# Recognition of a mixed polar and nonpolar surface by a nanobody

A surface that mixes hydrophobic and charged groups poses a double problem: a binder must cover the former without leaving the latter short of polar partners. The ParB domain protein nuclease of *Thermofilum pendens* presented such a site, spread over helices, loops and strands. All structures and outcomes described here were computed, and none was measured.

Target sequence: MTVGFRGETVFPECCRHLFRSPELSGVINLERDFLCCAEDYPVALVPIGLLRPHEEVDPSRLRSLEEEILGAGYLERPVLVECETLIILDGHHRVAVLRKLGKTVVPALLVSYEDPCVSVDSWRSDWVVTKDLVIRAGFTGKLLPHKTSRHRLCFEVPEVRYPLSMLR

Starting nanobody (VHH): QVKLQQSGGGLVQPGGSLRLSCAASESISFLNPMGWYRQAPGNQRELVATIFRRGLKFYADSVKGRFTISRDNAKNTVYLQMNNLEPGDTAVYYCNLERPLINGGTINYWGQGTQVTVSS

In silico complex, binder last:
């Protein structure tokens, strides 16, 4: 998120159309919707239906996370999304919870796999996880086990509260 | 409904080259993922290459360094340049266009298929 001249939240121009009504045709024009990524690491409200998971969710973690989010009334961090493929890089459980709660958008930090600031390794000692493996899983739908890929950024993502009332 | 018209293909000797083309029937932005799959007899259709909205490309390990995917948005056409062809590349090649839906899921459009045969 960027803050505008009068303190209001202002998204980069290339990301503003991500708030389009879901009633438009039902087919997204990806050219209009995904031009802004990488530089300045924008946070945008992204339609959940456009996102591609690359990992399975753990049902017990999903239930506990739902209780945490409802109790808090907000999300503390955006999910991490690769901007060309719309693959969820981090935050699969948060997206699943929001979908279950009837939300249609999620706050997402948009990054590019072509950016050296973005790297991936494995939570699992017996797995080698690469960007290519993540793309294959997300694009083909042959998901990795939950808690497999670990994405790192060259900067810390500031904690910002995203109230559930702000999400449609 | 989008129609994908493929061209190219044919019979070639090992080491040879072919270029496949796939034209979409309506204006398609470069943002829709487009790509190529192939299917040999008795096998499942497998991903060969994909080009994404800003030019990010993905290739199956078996074709990296030999195949090049490209897109001409003005012509609504995607190309697959296949160099140093091997007998294992023999298959029917299918063009694919993927349109994501806001409510989840995708619509996949497929070309009619183009036979590529690599034999001496």
């Amino acid at each position: 998120m960027t803050v505008g001249f009068r303190g209001e939240t202002v998204f980069p121009e290339c990301c503003r159309h991500l708030f389009r009504s879901p009633e438009l045709s039902g087919v997204i024009n990806l050219e209009r919707d995904f031009l802004c990524c990488a530089e300045d690491y924008p946070v945008a409200l992204v339609p959940i239906g456009l996102l591609r998971p690359h990992e399975e969710v753990d049902p017990s973690r999903l239930r506990s996370l739902e209780e945490e989010i409802l109790g808090a009334g907000y999300l503390e961090r955006p999910v991490l999304v690769e901007c060309e493929t719309l693959i969820i890089l981090d935050g699969h459980h948060r997206v699943a919870v929001l979908r279950k709660l009837g939300k249609t958008v999620v706050p997402a930090l948009l990054v590019s796999y072509e950016d050296p600031c973005v790297s991936v390794d494995s939570w699992r000692s017996d797995w080698v996880v690469t960007k290519d493996l993540v793309i294959r899983a997300g694009f083909t739908g042959k998901l990795l086990p939950h808690k497999t890929s670990r994405h790192r950024l060259c900067f810390e993502v500031p904690e910002v509260r995203y109230p559930l009332s702000m999400l449609r | 409904q989008v129609k994908l018209q493929q061209s190219g293909g044919g019979l070639v000797q090992p080491g040879g080259s072919l270029r496949l083309s796939c034209a979409a029937s309506e204006s398609i932005s470069f943002l829709n993922p487009m790509g190529w799959y192939r299917q040999a007899p008795g096998n499942q259709r497998e991903l060969v290459a994909t080009i994404f909205r800003r030019g990010l490309k993905f290739y199956a390990d078996s074709v990296k360094g030999r195949f090049t995917i490209s897109r001409d948005n003005a012509k609504n056409t995607v190309y697959l340049q296949m160099n140093n062809l091997e007998p294992g590349d023999t298959a029917v090649y299918y063009c694919n266009l993927e349109r994501p839906l806001i409510n989840g899921g995708t619509i996949n459009y497929w070309g009619q298929g183009t036979q590529v045969t690599v034999s001496s």

Residues are numbered sequentially along each chain, without an antibody numbering scheme. Each variant was compared with the baseline, the best design up to that point.

## CDR1 and the tip of CDR3

Engineered into the starting design, L31F loosened predicted binding. The leucine had rested against target L30 and E31, whereas the variant could not be placed reliably. A rigid ring may have fitted this spot less well than a smaller, branched chain.

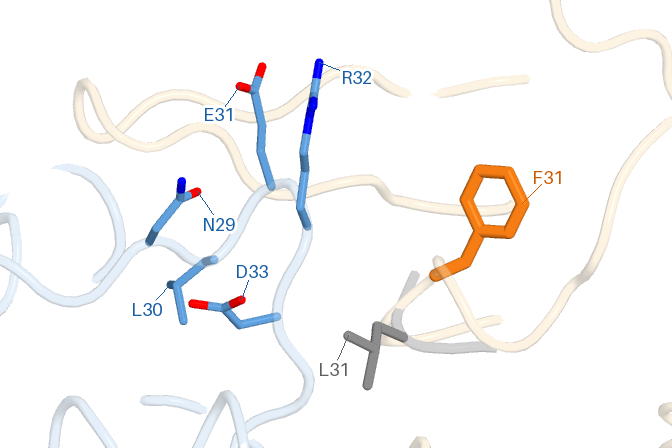
L31F near target L30 and E31, with the old side chain gray, the new one orange and target residues blue. Dashes in these pictures mark polar contacts in a single prediction; a bond that most other predictions lack is treated as absent in the text.

Benchmarked against the baseline, S29Y ranked lower for predicted binding. Binder S29 had only grazed target L30 and E31, and tyrosine left the complex without a dependable orientation, perhaps because its bulk crowded this edge.

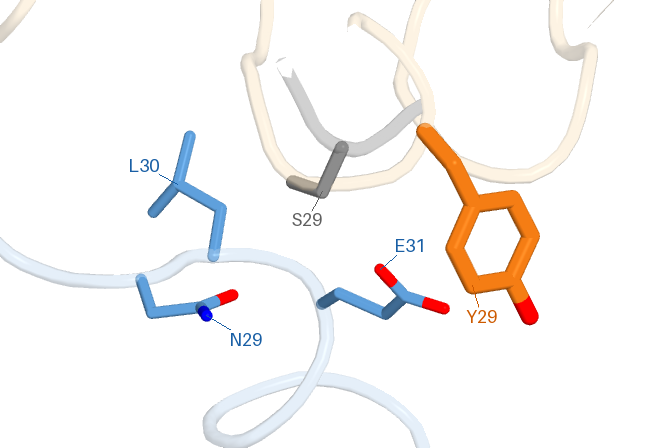
S29Y, laid onto the earlier pose, near target N29, L30 and E31.

For L31F/I102V, the computed verdict was an impaired binder. Binder I102 had contacted target I28 and formed a backbone-to-backbone hydrogen bond with target G49. No trustworthy pose emerged, and since L31F had already been unfavorable alone, the effect of valine remained unknown.

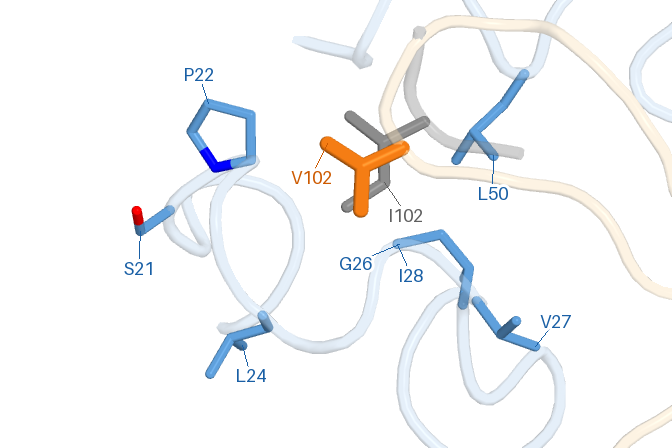
I102V, laid onto the earlier pose, near target V27, I28 and L50.

## CDR2 and the helix bearing target F139

For F58Y, the predicted effect on binding was strongly favorable, and the variant became the baseline. Like phenylalanine, tyrosine lay against target D132, I135 and R136, while binder I102 gained a contact with target P47. A hydroxylated ring plausibly suited this mixture of aliphatic and charged neighbors, although no new hydrogen bond appeared to explain the size of the gain.

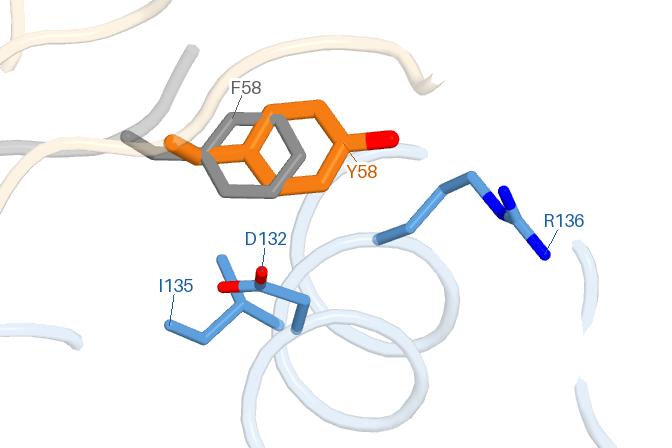
F58Y beside target D132, I135 and R136.

Once G55N/E98F was in the sequence, predicted affinity was far lower. Binder G55 had skimmed target E84 and E114, and binder E98, in CDR3, had formed a salt bridge with target R52 and contacted target F139. The variant had no reliable placement. Phenylalanine could not supply that charge pair, and asparagine may have strained CDR2, but the two effects were not separated.

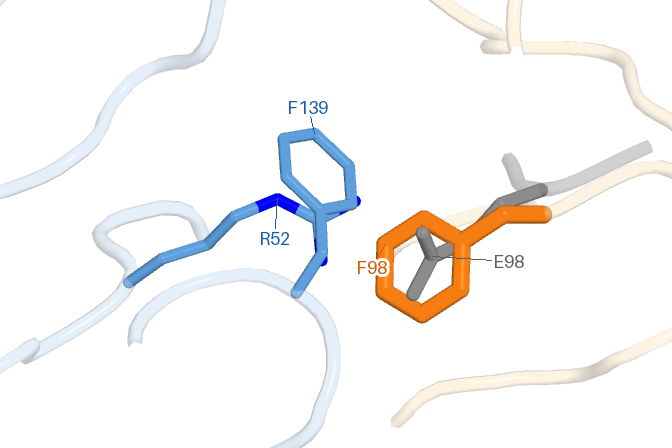
E98F with target R52 and F139.

Introduced into the baseline, T50I/F52I greatly weakened modelled binding. Binder T50 and F52 had both met target F139, with the F52 ring also covering target T85 and I135. The pose became uncertain, possibly through lost aromatic contact, added bulk at position 50, or both.

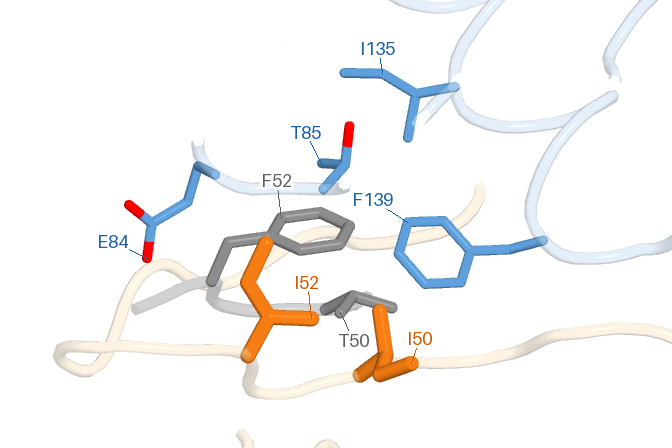
T50I and F52I with target E84, T85, I135 and F139.

Against the same baseline, T50I/Y58D ranked far lower for predicted binding, with no convincing pose. Aspartate removed the ring that had lain along the target helix and would have brought a negative charge near target D132. T50I, shared with the previous variant, could also have been responsible.

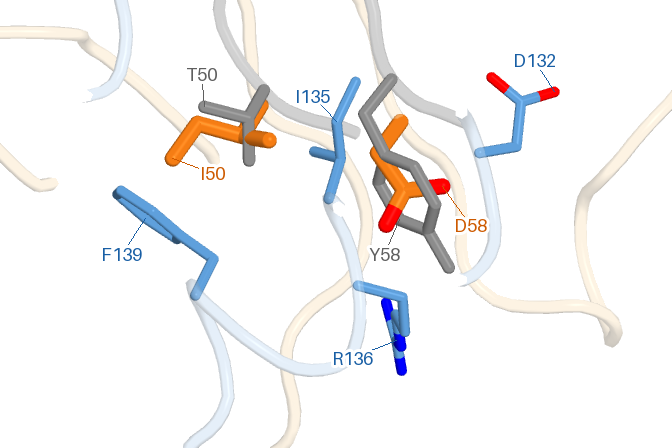
T50I and Y58D with target D132, I135, R136 and F139.

## CDR3 and the segment around target R52

The computed verdict on S29D/P100R was an improved binder, and both mutations were carried forward. Binder P100 had only brushed target L50. Arginine lay against target L50 and R52 and hydrogen-bonded to the backbone of target G49, L50 and L51. The pose shifted, bringing binder R54 against target F34 and giving binder G104 a backbone hydrogen bond with target G49.

The new bonds may have outweighed the repulsion between binder R100 and target R52. Binder position 29 made no steady contact before or after, so arginine was the likelier cause, though it was not tested alone.

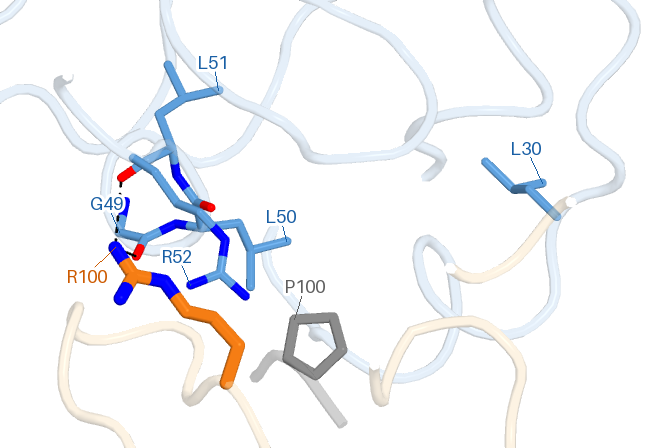
P100R with target G49, L50, L51 and R52.

## CDR2 and the loop around target E84

With F52W/T106E, the predicted effect was about neutral, and the baseline was retained. Tryptophan kept the contacts with target T85, I135 and F139 and added target E84, while binder position 106 remained unengaged. Binder L31 gained contact with target L86, and binder D61 a salt bridge with target R136. Hydrogen bonds from binder R53 to target C83 and from binder G55 to target E84 were lost, perhaps offsetting those gains.

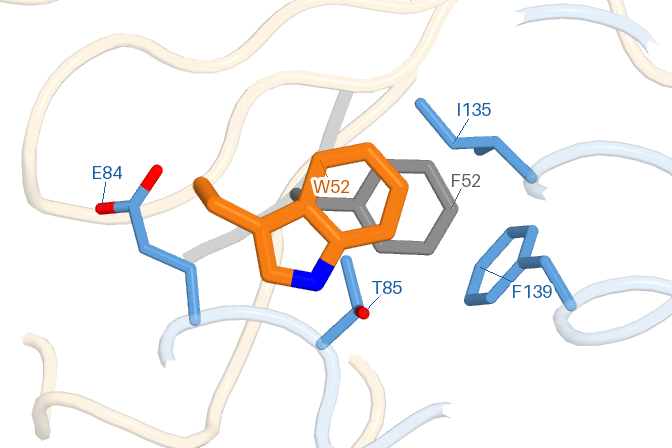
F52W with target E84, T85, I135 and F139.

With G55I/L56Y in place, expected affinity was far lower. Both original residues had hydrogen-bonded to target E84 through their backbones, and the leucine had also nestled against target E84, E114 and I135. The variant could not be positioned with confidence, suggesting that one or both larger side chains obstructed this close backbone approach.

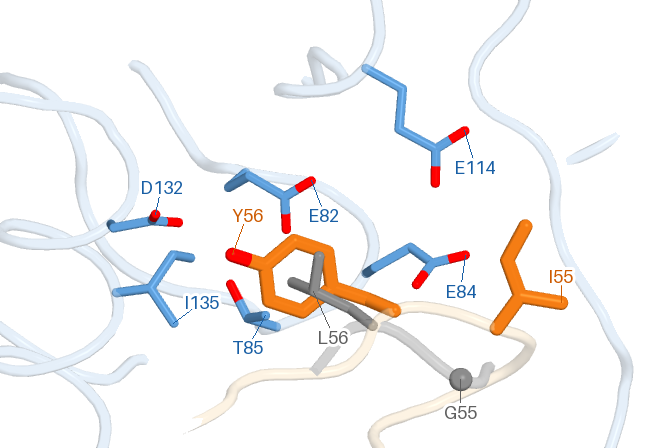
G55I and L56Y with target E84, E114 and I135.

Built into the baseline, T50V/R53F tightened predicted binding, and the pair was kept. Valine, similar to threonine in size but nonpolar, maintained the contact with target F139. Phenylalanine gave up the arginine's hydrogen bond to the backbone of target C83 and only grazed target E84. As the pose shifted, binder R54 exchanged target F34 for E13, and binder L56 lost target E114. A better hydrophobic match at position 50 was plausible, but neither mutation was isolated.

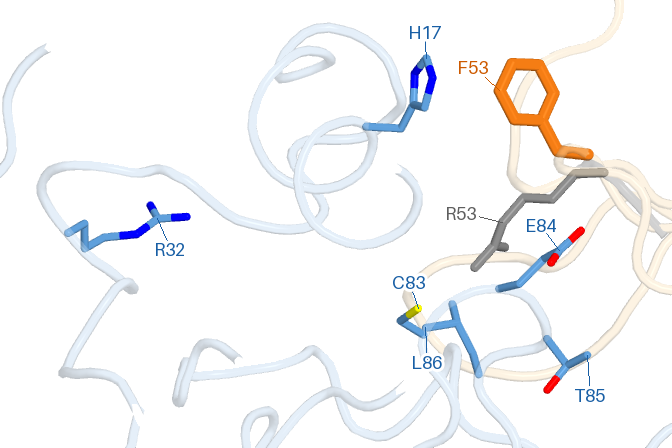
R53F near target C83, E84 and T85.

## CDR1 and the patch around target L18 and V27

Compared with the new baseline, F30Y ranked about equally for predicted binding and was not adopted. The ring moved from target L18 and V27 to target L24 and E84 and gained a hydrogen bond to the backbone of target C83, while binder R54 picked up target H17. One set of contacts apparently substituted for another.

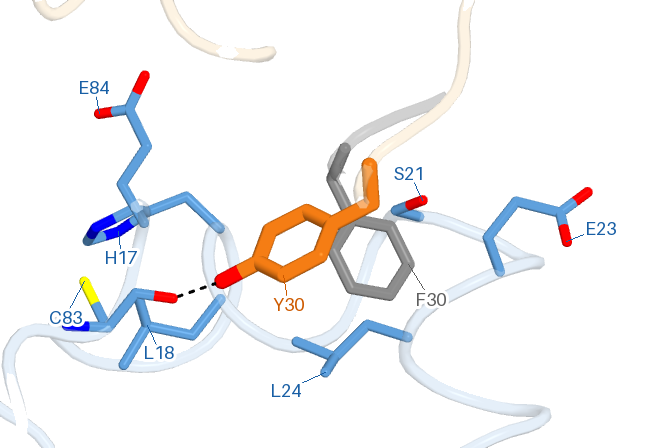
F30Y among target L18, L24, C83 and E84.

L31W/V50T was judged a severely impaired binder in the predictions. Leucine had fitted against target V27 and L50, whereas tryptophan scarcely reached target P22. The restored threonine made only glancing contact with target F139, and binder F52 lost that partner. Earlier baselines had accommodated threonine, so the bulky indole was the stronger suspect, in keeping with L31F, although the reversion may have contributed.

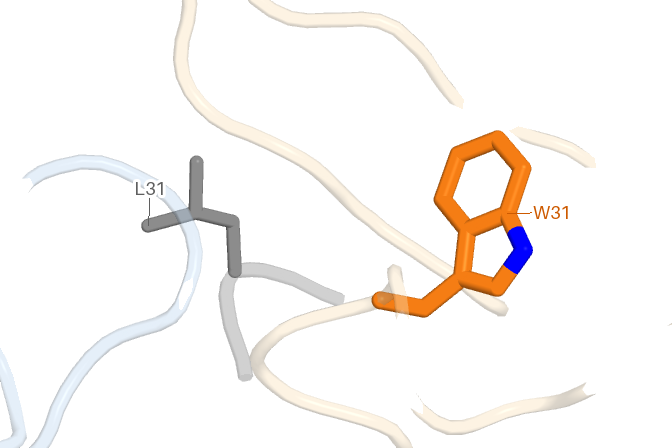
L31W, with the old binder laid onto the new pose and no target residue close enough to be drawn.

For F30W/R100Q, the modelled verdict was roughly neutral, and the baseline stood. Tryptophan kept target L18 and traded target V27 for H17 and E84. Glutamine retained the hydrogen bond to the backbone of target L50, lost that to L51, and replaced the like-charge encounter with target R52 by a hydrogen bond. Unless the mutations offset each other, this suggested that position 100 needed hydrogen bonding more than positive charge.

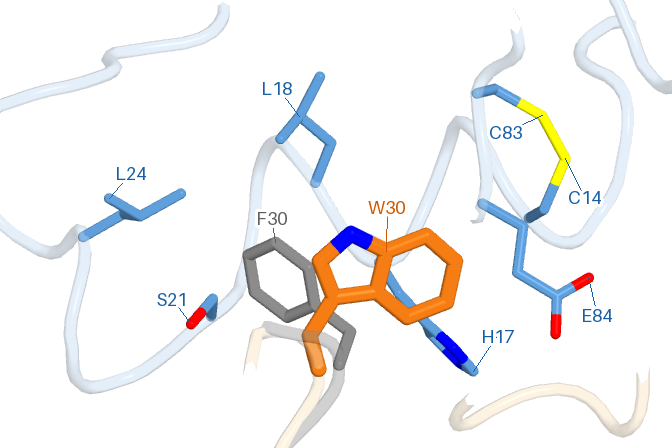
F30W among target H17, L18 and E84.

## The helix face at target R136 and F139

Once P33L/Y58L was introduced, predicted affinity was lower. Binder position 33 still met target F139, but leucine at 58 contacted target R136 and F139 and no longer D132 or I135. New contacts from binder F30 to target L86 and binder R54 to target H17, and a backbone hydrogen bond from binder Y59 to target R136, did not compensate. The cost may have come from losing the ring, the proline's rigidity, or both.

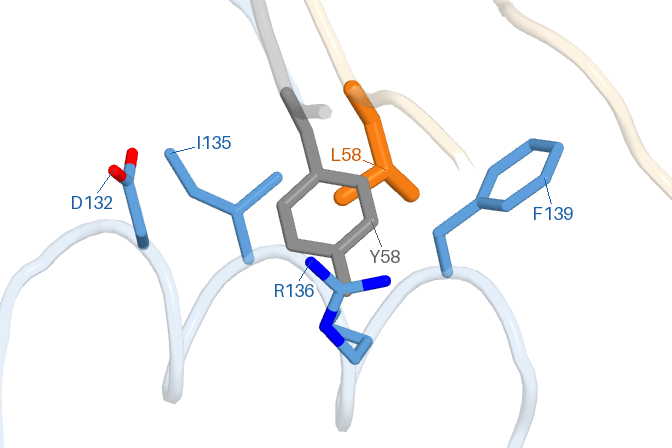
Y58L with target D132, I135, R136 and F139.

## The interface as a whole

The best design overall carried S29D/T50V/R53F/F58Y/P100R. It ranked far above the starting nanobody for predicted binding, and its interface was modelled with confidence.

Final sequence: QVKLQQSGGGLVQPGGSLRLSCAASESIDFLNPMGWYRQAPGNQRELVAVIFFRGLKYYADSVKGRFTISRDNAKNTVYLQMNNLEPGDTAVYYCNLERRLINGGTINYWGQGTQVTVSS

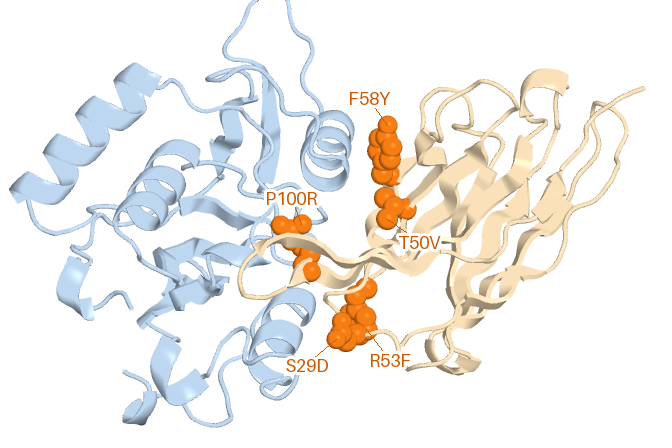
The final complex, with the target pale blue, the binder pale orange and side chains that differ from the start as orange spheres.

The predictions favored a nonpolar cluster around target F139, built from binder P33, L47, a compact V50 and an aromatic residue at 52. Beside it, they favored tyrosine at binder position 58, lying along target D132, I135 and R136. On the neighboring hydrophobic patch, leucine suited binder position 31, while position 30 accepted different aromatic rings.

Polar recognition in the favored design rested on the backbone of binder R54, G55 and L56 meeting target E84, and on a long hydrogen-bond donor at binder position 100 reaching the backbone around target L50. Salt bridges joined binder R54, K64 and E98 to target E13, D132 and R52, respectively.

The predictions disfavored aromatic bulk at binder positions 29 and 31. They also disfavored variants that placed isoleucine at 50, enlarged G55 or L56, removed the ring at 52 or 58, or replaced P33 or E98, although each of these warnings came from paired mutations.